Point mutations in a minibinder directed at ribosomal protein uS10

The target was small ribosomal subunit protein uS10 from Spiroplasma.

Target sequence: MAQTRMRIKLKGYDHRVVDQSISKIIEAGQAAGAEVKGPIPLPTDKEIITIIRATHKYKDSREQFERRTHKRVIDIINPSVKVMDTLTRVQLPSGVEIEVK

Starting binder sequence: SLAALFAPLLTYVETLETAENVFNLGMELMQYLAERHRRAARRIRRLARRFRRRYERLKRQGKSEEEFVREMKRAFREAVRELRRILRESQ

This is the structural model for those sequences.
């Protein structure tokens, strides 16, 4: 009964880049003959960044920025070594972090 | 590159739940690399034979599946280390 899986997680600040990257991985996996499940979006992480824009005379000027980390997951079902090798050759743009779980 | 292949394999092997699956992954990896690295093929096939013998030895010991899997994952990690060395020396 043991269906095995390799979970690939992508993260990035630009959801368009993340989605383009996950699509490239899915396409490469399917072309190599893999069964791919997903993509599954994960909750977006939100981070508040406060920047103090004060000159040395004033400390009351502040700006707040929201930074979102978009996350997607796919599962490769019963991956072969060939499929894994093929996936390592996929070129991803900067700004995307890939994790194998 | 080979570094790019071994890292996800090392992560994936830790998710496997049976010693047989770990063994099969290791044999598949060594076969794949032997076919693609002719200068190293003889050494890789020798490593594969040692890996198979270790699997069979562990299987005969009658350990729990949990201990068997743990030992096979250690054997897999050792085999990857040796594969890195073989391929580096054969360039």
């Amino acid at each position: 009964m043991a269906q095995t899986r390799m979970r690939i997680k992508l993260k990035g600040y630009d959801h368009r880049v993340v989605d383009q990257s996950i699509s490239k991985i899915i396409e490469a996996g399917q072309a190599a003959g893999a069964e791919v499940k997903g993509p599954i979006p994960l909750p977006t992480d939100k981070e508040i960044i406060t920047i103090i824009r004060a000159t040395h005379k004033y400390k009351d000027s502040r700006e707040q920025f929201e930074r979102r980390t978009h996350k997607r997951v796919i599962d490769i079902i019963n991956p072969s070594v060939k499929v894994m090798d093929t996936l390592t050759r996929v070129q991803l743009p900067s700004g995307v972090e890939i994790e194998v779980k | 590159s080979l570094a790019a292949l071994f890292a996800p394999l090392l992560t994936y092997v830790e998710t496997l739940e049976t010693a047989e699956n770990v063994f099969n992954l290791g044999m598949e990896l060594m076969q794949y690399l032997a076919e693609r690295h002719r200068r190293a093929a003889r050494r890789i096939r020798r490593l594969a034979r040692r890996f198979r013998r270790r699997y069979e030895r562990l299987k005969r010991q009658g350990k729990s599946e949990e201990e068997f899997v743990r030992e096979m994952k250690r054997a897999f990690r050792e085999a990857v280390r040796e594969l890195r060395r073989i391929l580096r020396e054969s360039q």

All structures and binding outcomes described here were computational predictions of the interface and its quality, and none was tested by experiment.

The first step changed E to D at position 28, in the binder's second helix, and predicted engagement of the target intensified. The glutamate had lain against target S80 and V81 and formed a hydrogen bond to the backbone of V81. Aspartate, one methylene shorter, kept that bond and the V81 packing but gave up S80. Contacts of binder T11 with target K101 and of binder Y12 with target T4 also fell away, although the hydrogen bond to T4 stayed. These losses did not explain the gain, but the shorter side chain may have made its backbone bond at less conformational cost. The variant became the parent, the design on which subsequent mutations were made.

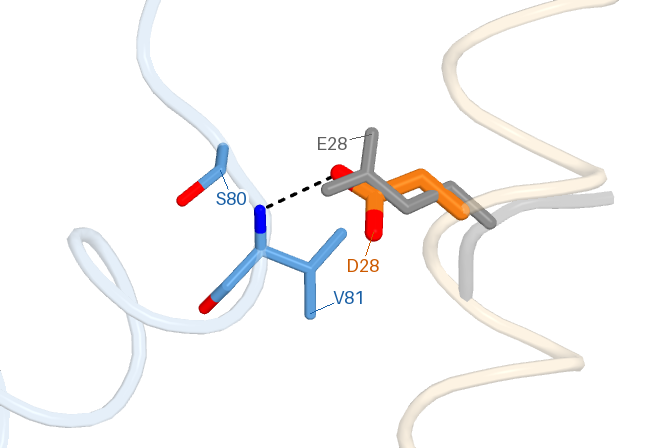
E to D at position 28 beside target S80 and V81, with the old side chain in gray, the new one in orange and target residues in blue. These views use one predicted model apiece and draw its polar contacts as dashes; only those that persist from model to model count as bonds in the text.

The next step replaced P with L at position 8, in the first helix, and modelled binding was stronger than that of the parent. Proline had only grazed target M84, T88 and V100, whereas leucine settled against all three and reached M6. Binder A4 also regained a contact with target T88. Leucine probably filled this largely nonpolar patch better, and removing a proline may have steadied the helix as well. L8 was carried forward with D28 in the new parent.

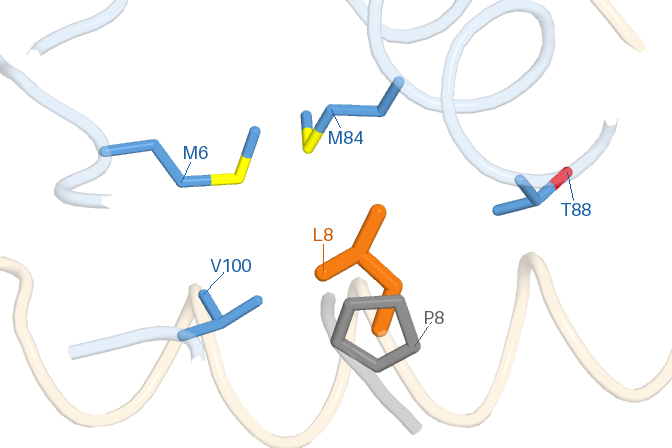
P to L at position 8, with target M6, M84, T88 and V100.

Mutation of D to Y at position 28 had a strongly detrimental effect on predicted affinity. The aspartate had been hydrogen bonded to the backbone of target V81, but the variant could not be placed reliably on the target, so its contacts were unknown. A plausible reading was that a bulky ring could not stand in for a short carboxylate so near the target's main chain. D28 was retained.

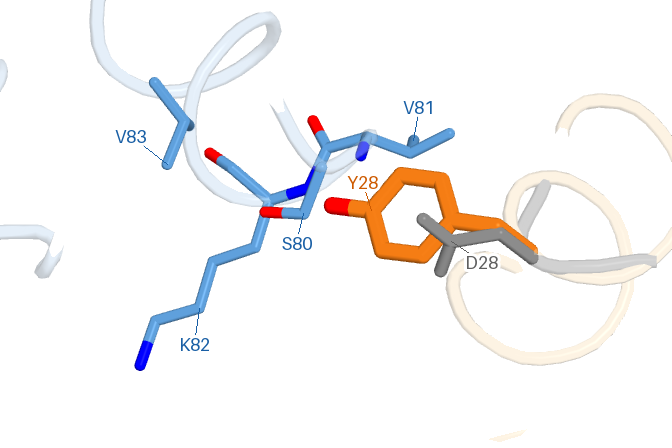
D to Y at position 28, with the variant laid onto the parent's pose near target S80, V81, K82 and V83.

With Y changed to H at position 12, in the first helix, the design looked neither a better nor a worse binder than the parent in prediction. Tyrosine had formed a hydrogen bond to target T4 and rested on M6, P79 and M84. Histidine kept only the two methionines, while binder N21 gained a hydrogen bond to the backbone of target A2. Either the new bond offset the losses or the methionine contacts mattered most. The parent kept Y12.

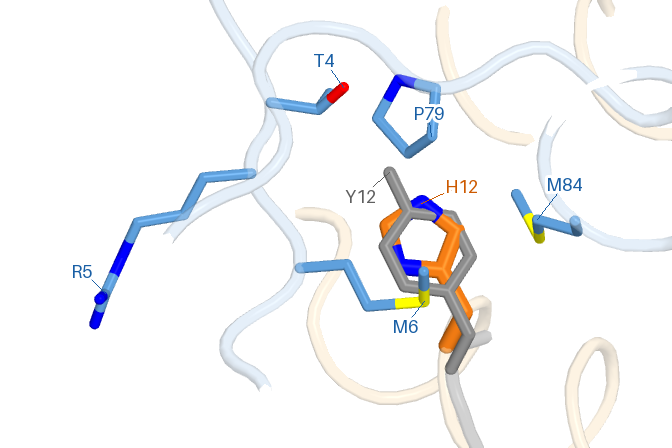
Y to H at position 12, with target T4, R5, M6, P79 and M84.

When M was changed to F at position 30, in the second helix, computed engagement persisted essentially unchanged. Neither side chain made sustained contact with the target, so the ring presumably had nothing to add to the interface. The mutation was not adopted.

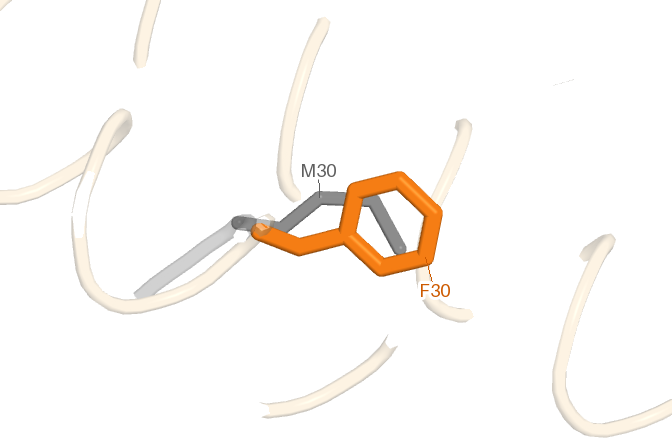
M to F at position 30, with no target residue close enough to be drawn.

The following step introduced L to W at position 8, and predicted binding was on par with that of the parent. Tryptophan kept target M6, T88 and V100, lost M84, and extended to I8, L87 and I98. The patch thus accommodated a much larger residue, but the wider reach brought no net benefit, perhaps because it came at the expense of M84. Leucine stayed.

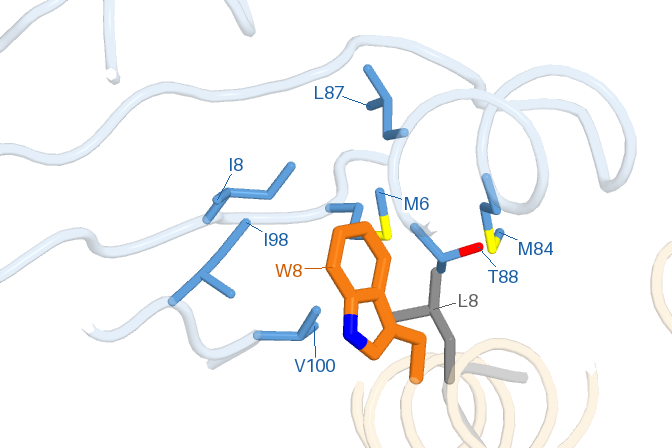
L to W at position 8, with target M6, I8, M84, L87, T88, I98 and V100.

The change of L to A at position 5, in the first helix, was detrimental to expected affinity. Leucine had spanned target V81, M84 and D85, and alanine reached only D85. Binder L9 picked up a contact with V81, but this apparently did not make up for the nonpolar packing that was removed. The parent was kept.

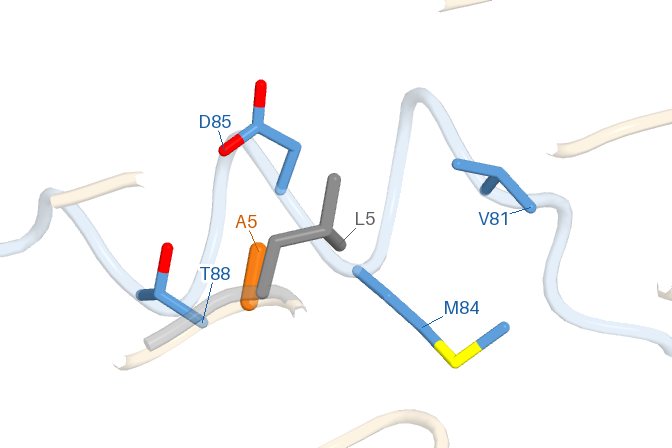
L to A at position 5, with target V81, M84, D85 and T88.

The variant with V to A at position 69, in the fourth helix, was modelled as about as good a binder as the parent. Neither residue had a stable contact with the target. Binder R36 came close to target R89, a pairing of positive charges that would ordinarily be unfavorable, yet no net penalty was evident. V69 remained.

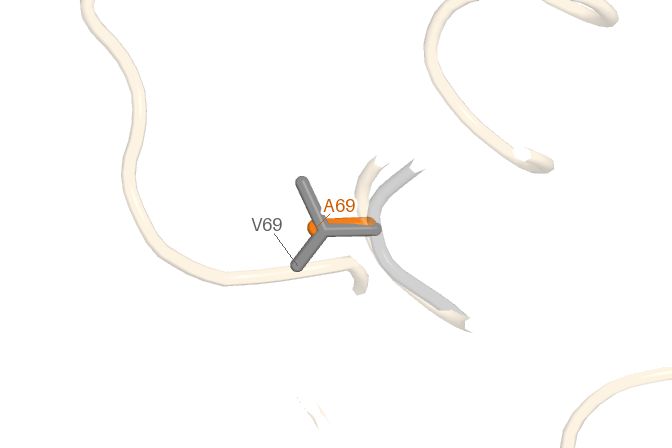
V to A at position 69, with no target residue near enough to be shown.

After mutation of L to H at position 5, predicted engagement waned sharply. Like alanine, histidine touched target D85 but lost V81 and M84. In addition, the binder shifted on the target, and binder N21 lost its contact with target T4. A polar, rigid ring probably suited this nonpolar site so poorly that it disturbed the docking, which would account for a heavier cost than simple truncation. The mutation was discarded.

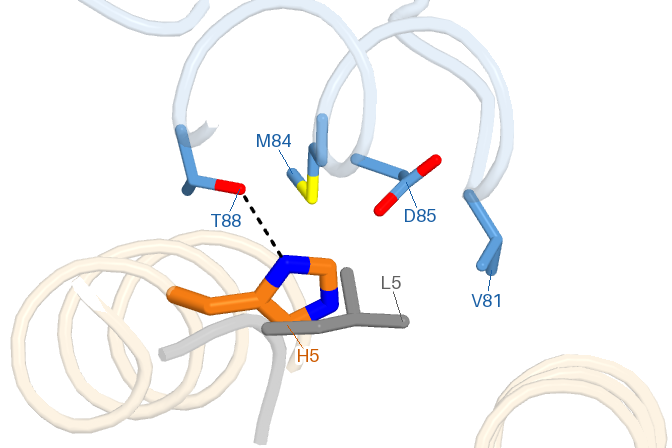
L to H at position 5, with target V81, M84, D85 and T88.

For L to I at position 5, computed binding was comparable to that of the parent. Isoleucine held target M84 and D85, and although it let go of V81, binder L9 took up contact there. Taken with the alanine and histidine results, this suggested that the position needed a sizeable aliphatic side chain, with some latitude in branching. The parent was unchanged.

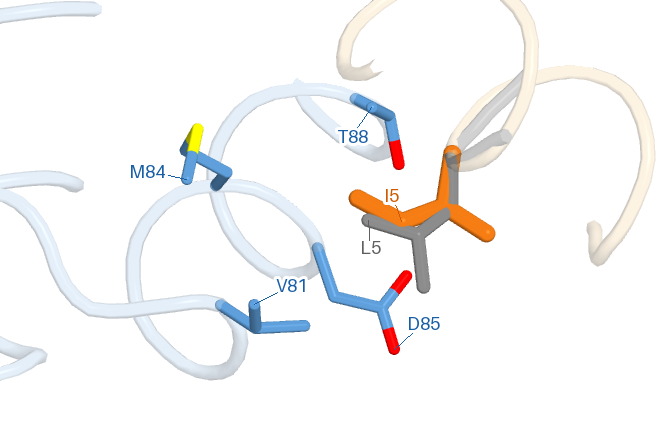
L to I at position 5, with target V81, M84, D85 and T88.

Changing Y to F at position 12 had no appreciable effect on predicted affinity. Loss of the hydroxyl removed the hydrogen bond to target T4, while the ring still lay on M6, P79 and M84. Since histidine had also done without that bond, it appeared dispensable, and the feature shared by all three residues was a ring against the two methionines. Tyrosine was left in place.

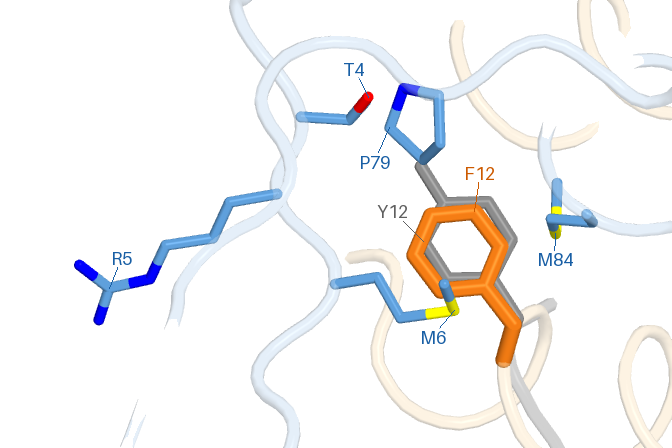
Y to F at position 12, with target T4, R5, M6, P79 and M84.

The variant carrying L to V at position 9, in the first helix, appeared in the model to bind no better and no worse than the parent. Both residues contacted target M84, so the smaller aliphatic side chain seemed sufficient. It was not carried forward.

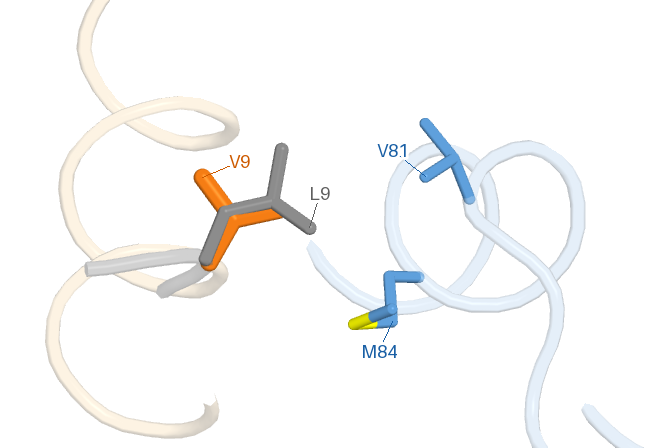
L to V at position 9, with target V81 and M84.

On mutation of L to F at position 8, modelled engagement waned. Phenylalanine met the same target residues as leucine, namely M6, M84, T88 and V100, and the losses occurred nearby. Binder A4 parted from target T88, and binder Y12 lost both its hydrogen bond to T4 and its contact with P79. Size alone was an unlikely cause, since tryptophan had been tolerated, as had the same losses at position 12 with histidine. The particular fit of the phenyl ring may instead have unsettled the seating of the first helix. L8 was retained.

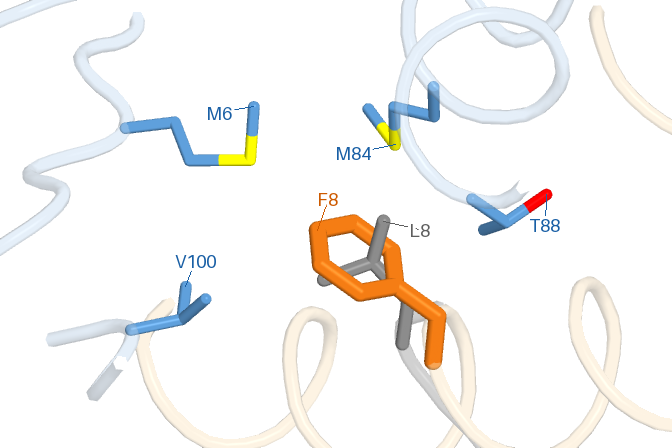
L to F at position 8, with target M6, M84, T88 and V100.

Another step exchanged A for E at position 4, in the first helix, and expected binding was level with that of the parent. Glutamate touched target T88 just as alanine had, and its charge found no evident partner. The parent kept alanine.

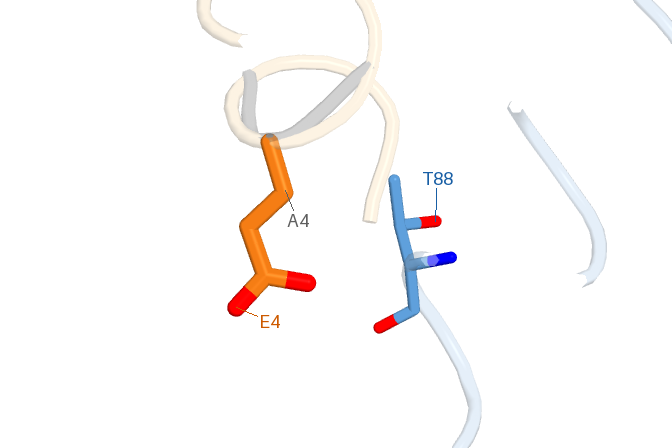
A to E at position 4, with target T88.

The effect of L to F at position 9 on computed affinity was severely detrimental. Phenylalanine kept target M84 and added V81, but binder L5 lost its hold on both, and binder D28 lost its hydrogen bond to the V81 backbone. The ring seemed to crowd a site that its neighbors already served, gaining a contact at the price of more valuable ones. The mutation was rejected.

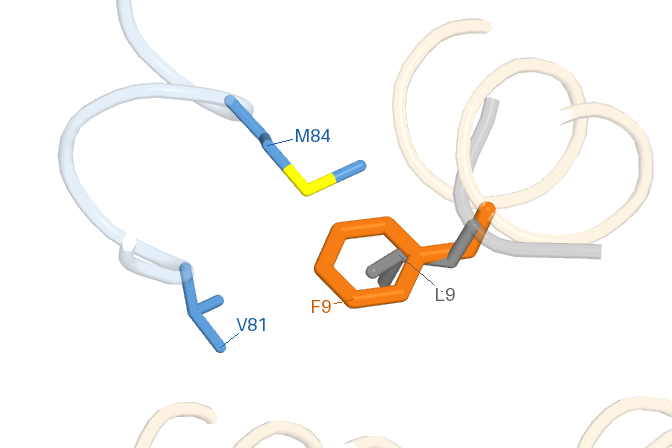
L to F at position 9, with target V81 and M84.

With D changed to I at position 28, the design was predicted to be a far worse binder than the parent. No dependable binding arrangement emerged, so new contacts could not be assigned. The isoleucine side chain could not have reproduced the aspartate's hydrogen bond to the backbone of target V81. Together with the glutamate and tyrosine results, this pointed to a preference for a short hydrogen bond acceptor, and D28 stayed.

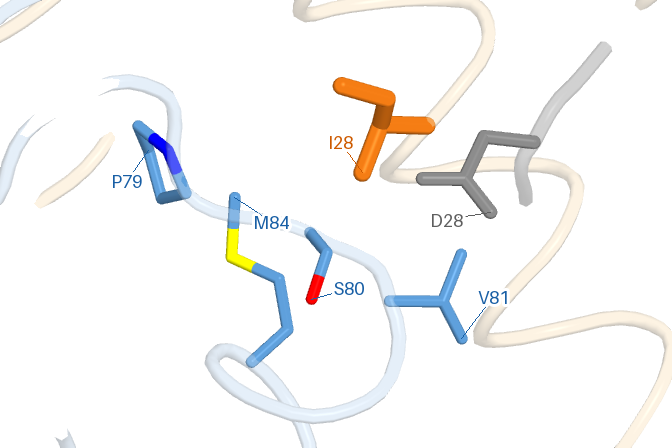
D to I at position 28, with target P79, S80, V81 and M84.

The best design overall combined E to D at position 28 with P to L at position 8. Its interface was modelled with confidence, and it was predicted to bind far better than the starting design.

Final binder sequence: SLAALFALLLTYVETLETAENVFNLGMDLMQYLAERHRRAARRIRRLARRFRRRYERLKRQGKSEEEFVREMKRAFREAVRELRRILRESQ

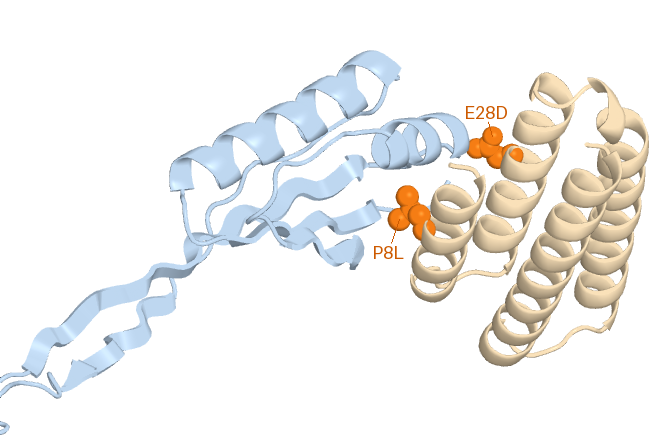
The whole final complex, with the target in pale blue, the binder in pale orange and the mutated side chains L8 and D28 as orange spheres.

In sum, the predictions favored a binder that covered the nonpolar surface formed by target M6, V81, M84 and V100 and anchored itself to the V81 backbone through aspartate at position 28. Along the binder's first helix, they favored leucine or isoleucine at position 5, leucine at position 8 with tryptophan about equal, and leucine or valine at position 9. Tyrosine, phenylalanine and histidine all served at position 12. Binder L29 and Y32 also lay against target V81, with Y32 hydrogen bonded to D85, but neither was varied, and the mutations tried at positions 4, 30 and 69 made little difference. The predictions disfavored alanine or histidine at position 5, proline or phenylalanine at position 8, phenylalanine at position 9, and tyrosine or isoleucine at position 28. Side chains that fitted while leaving their neighbors' key contacts intact fared better than bulk that displaced them.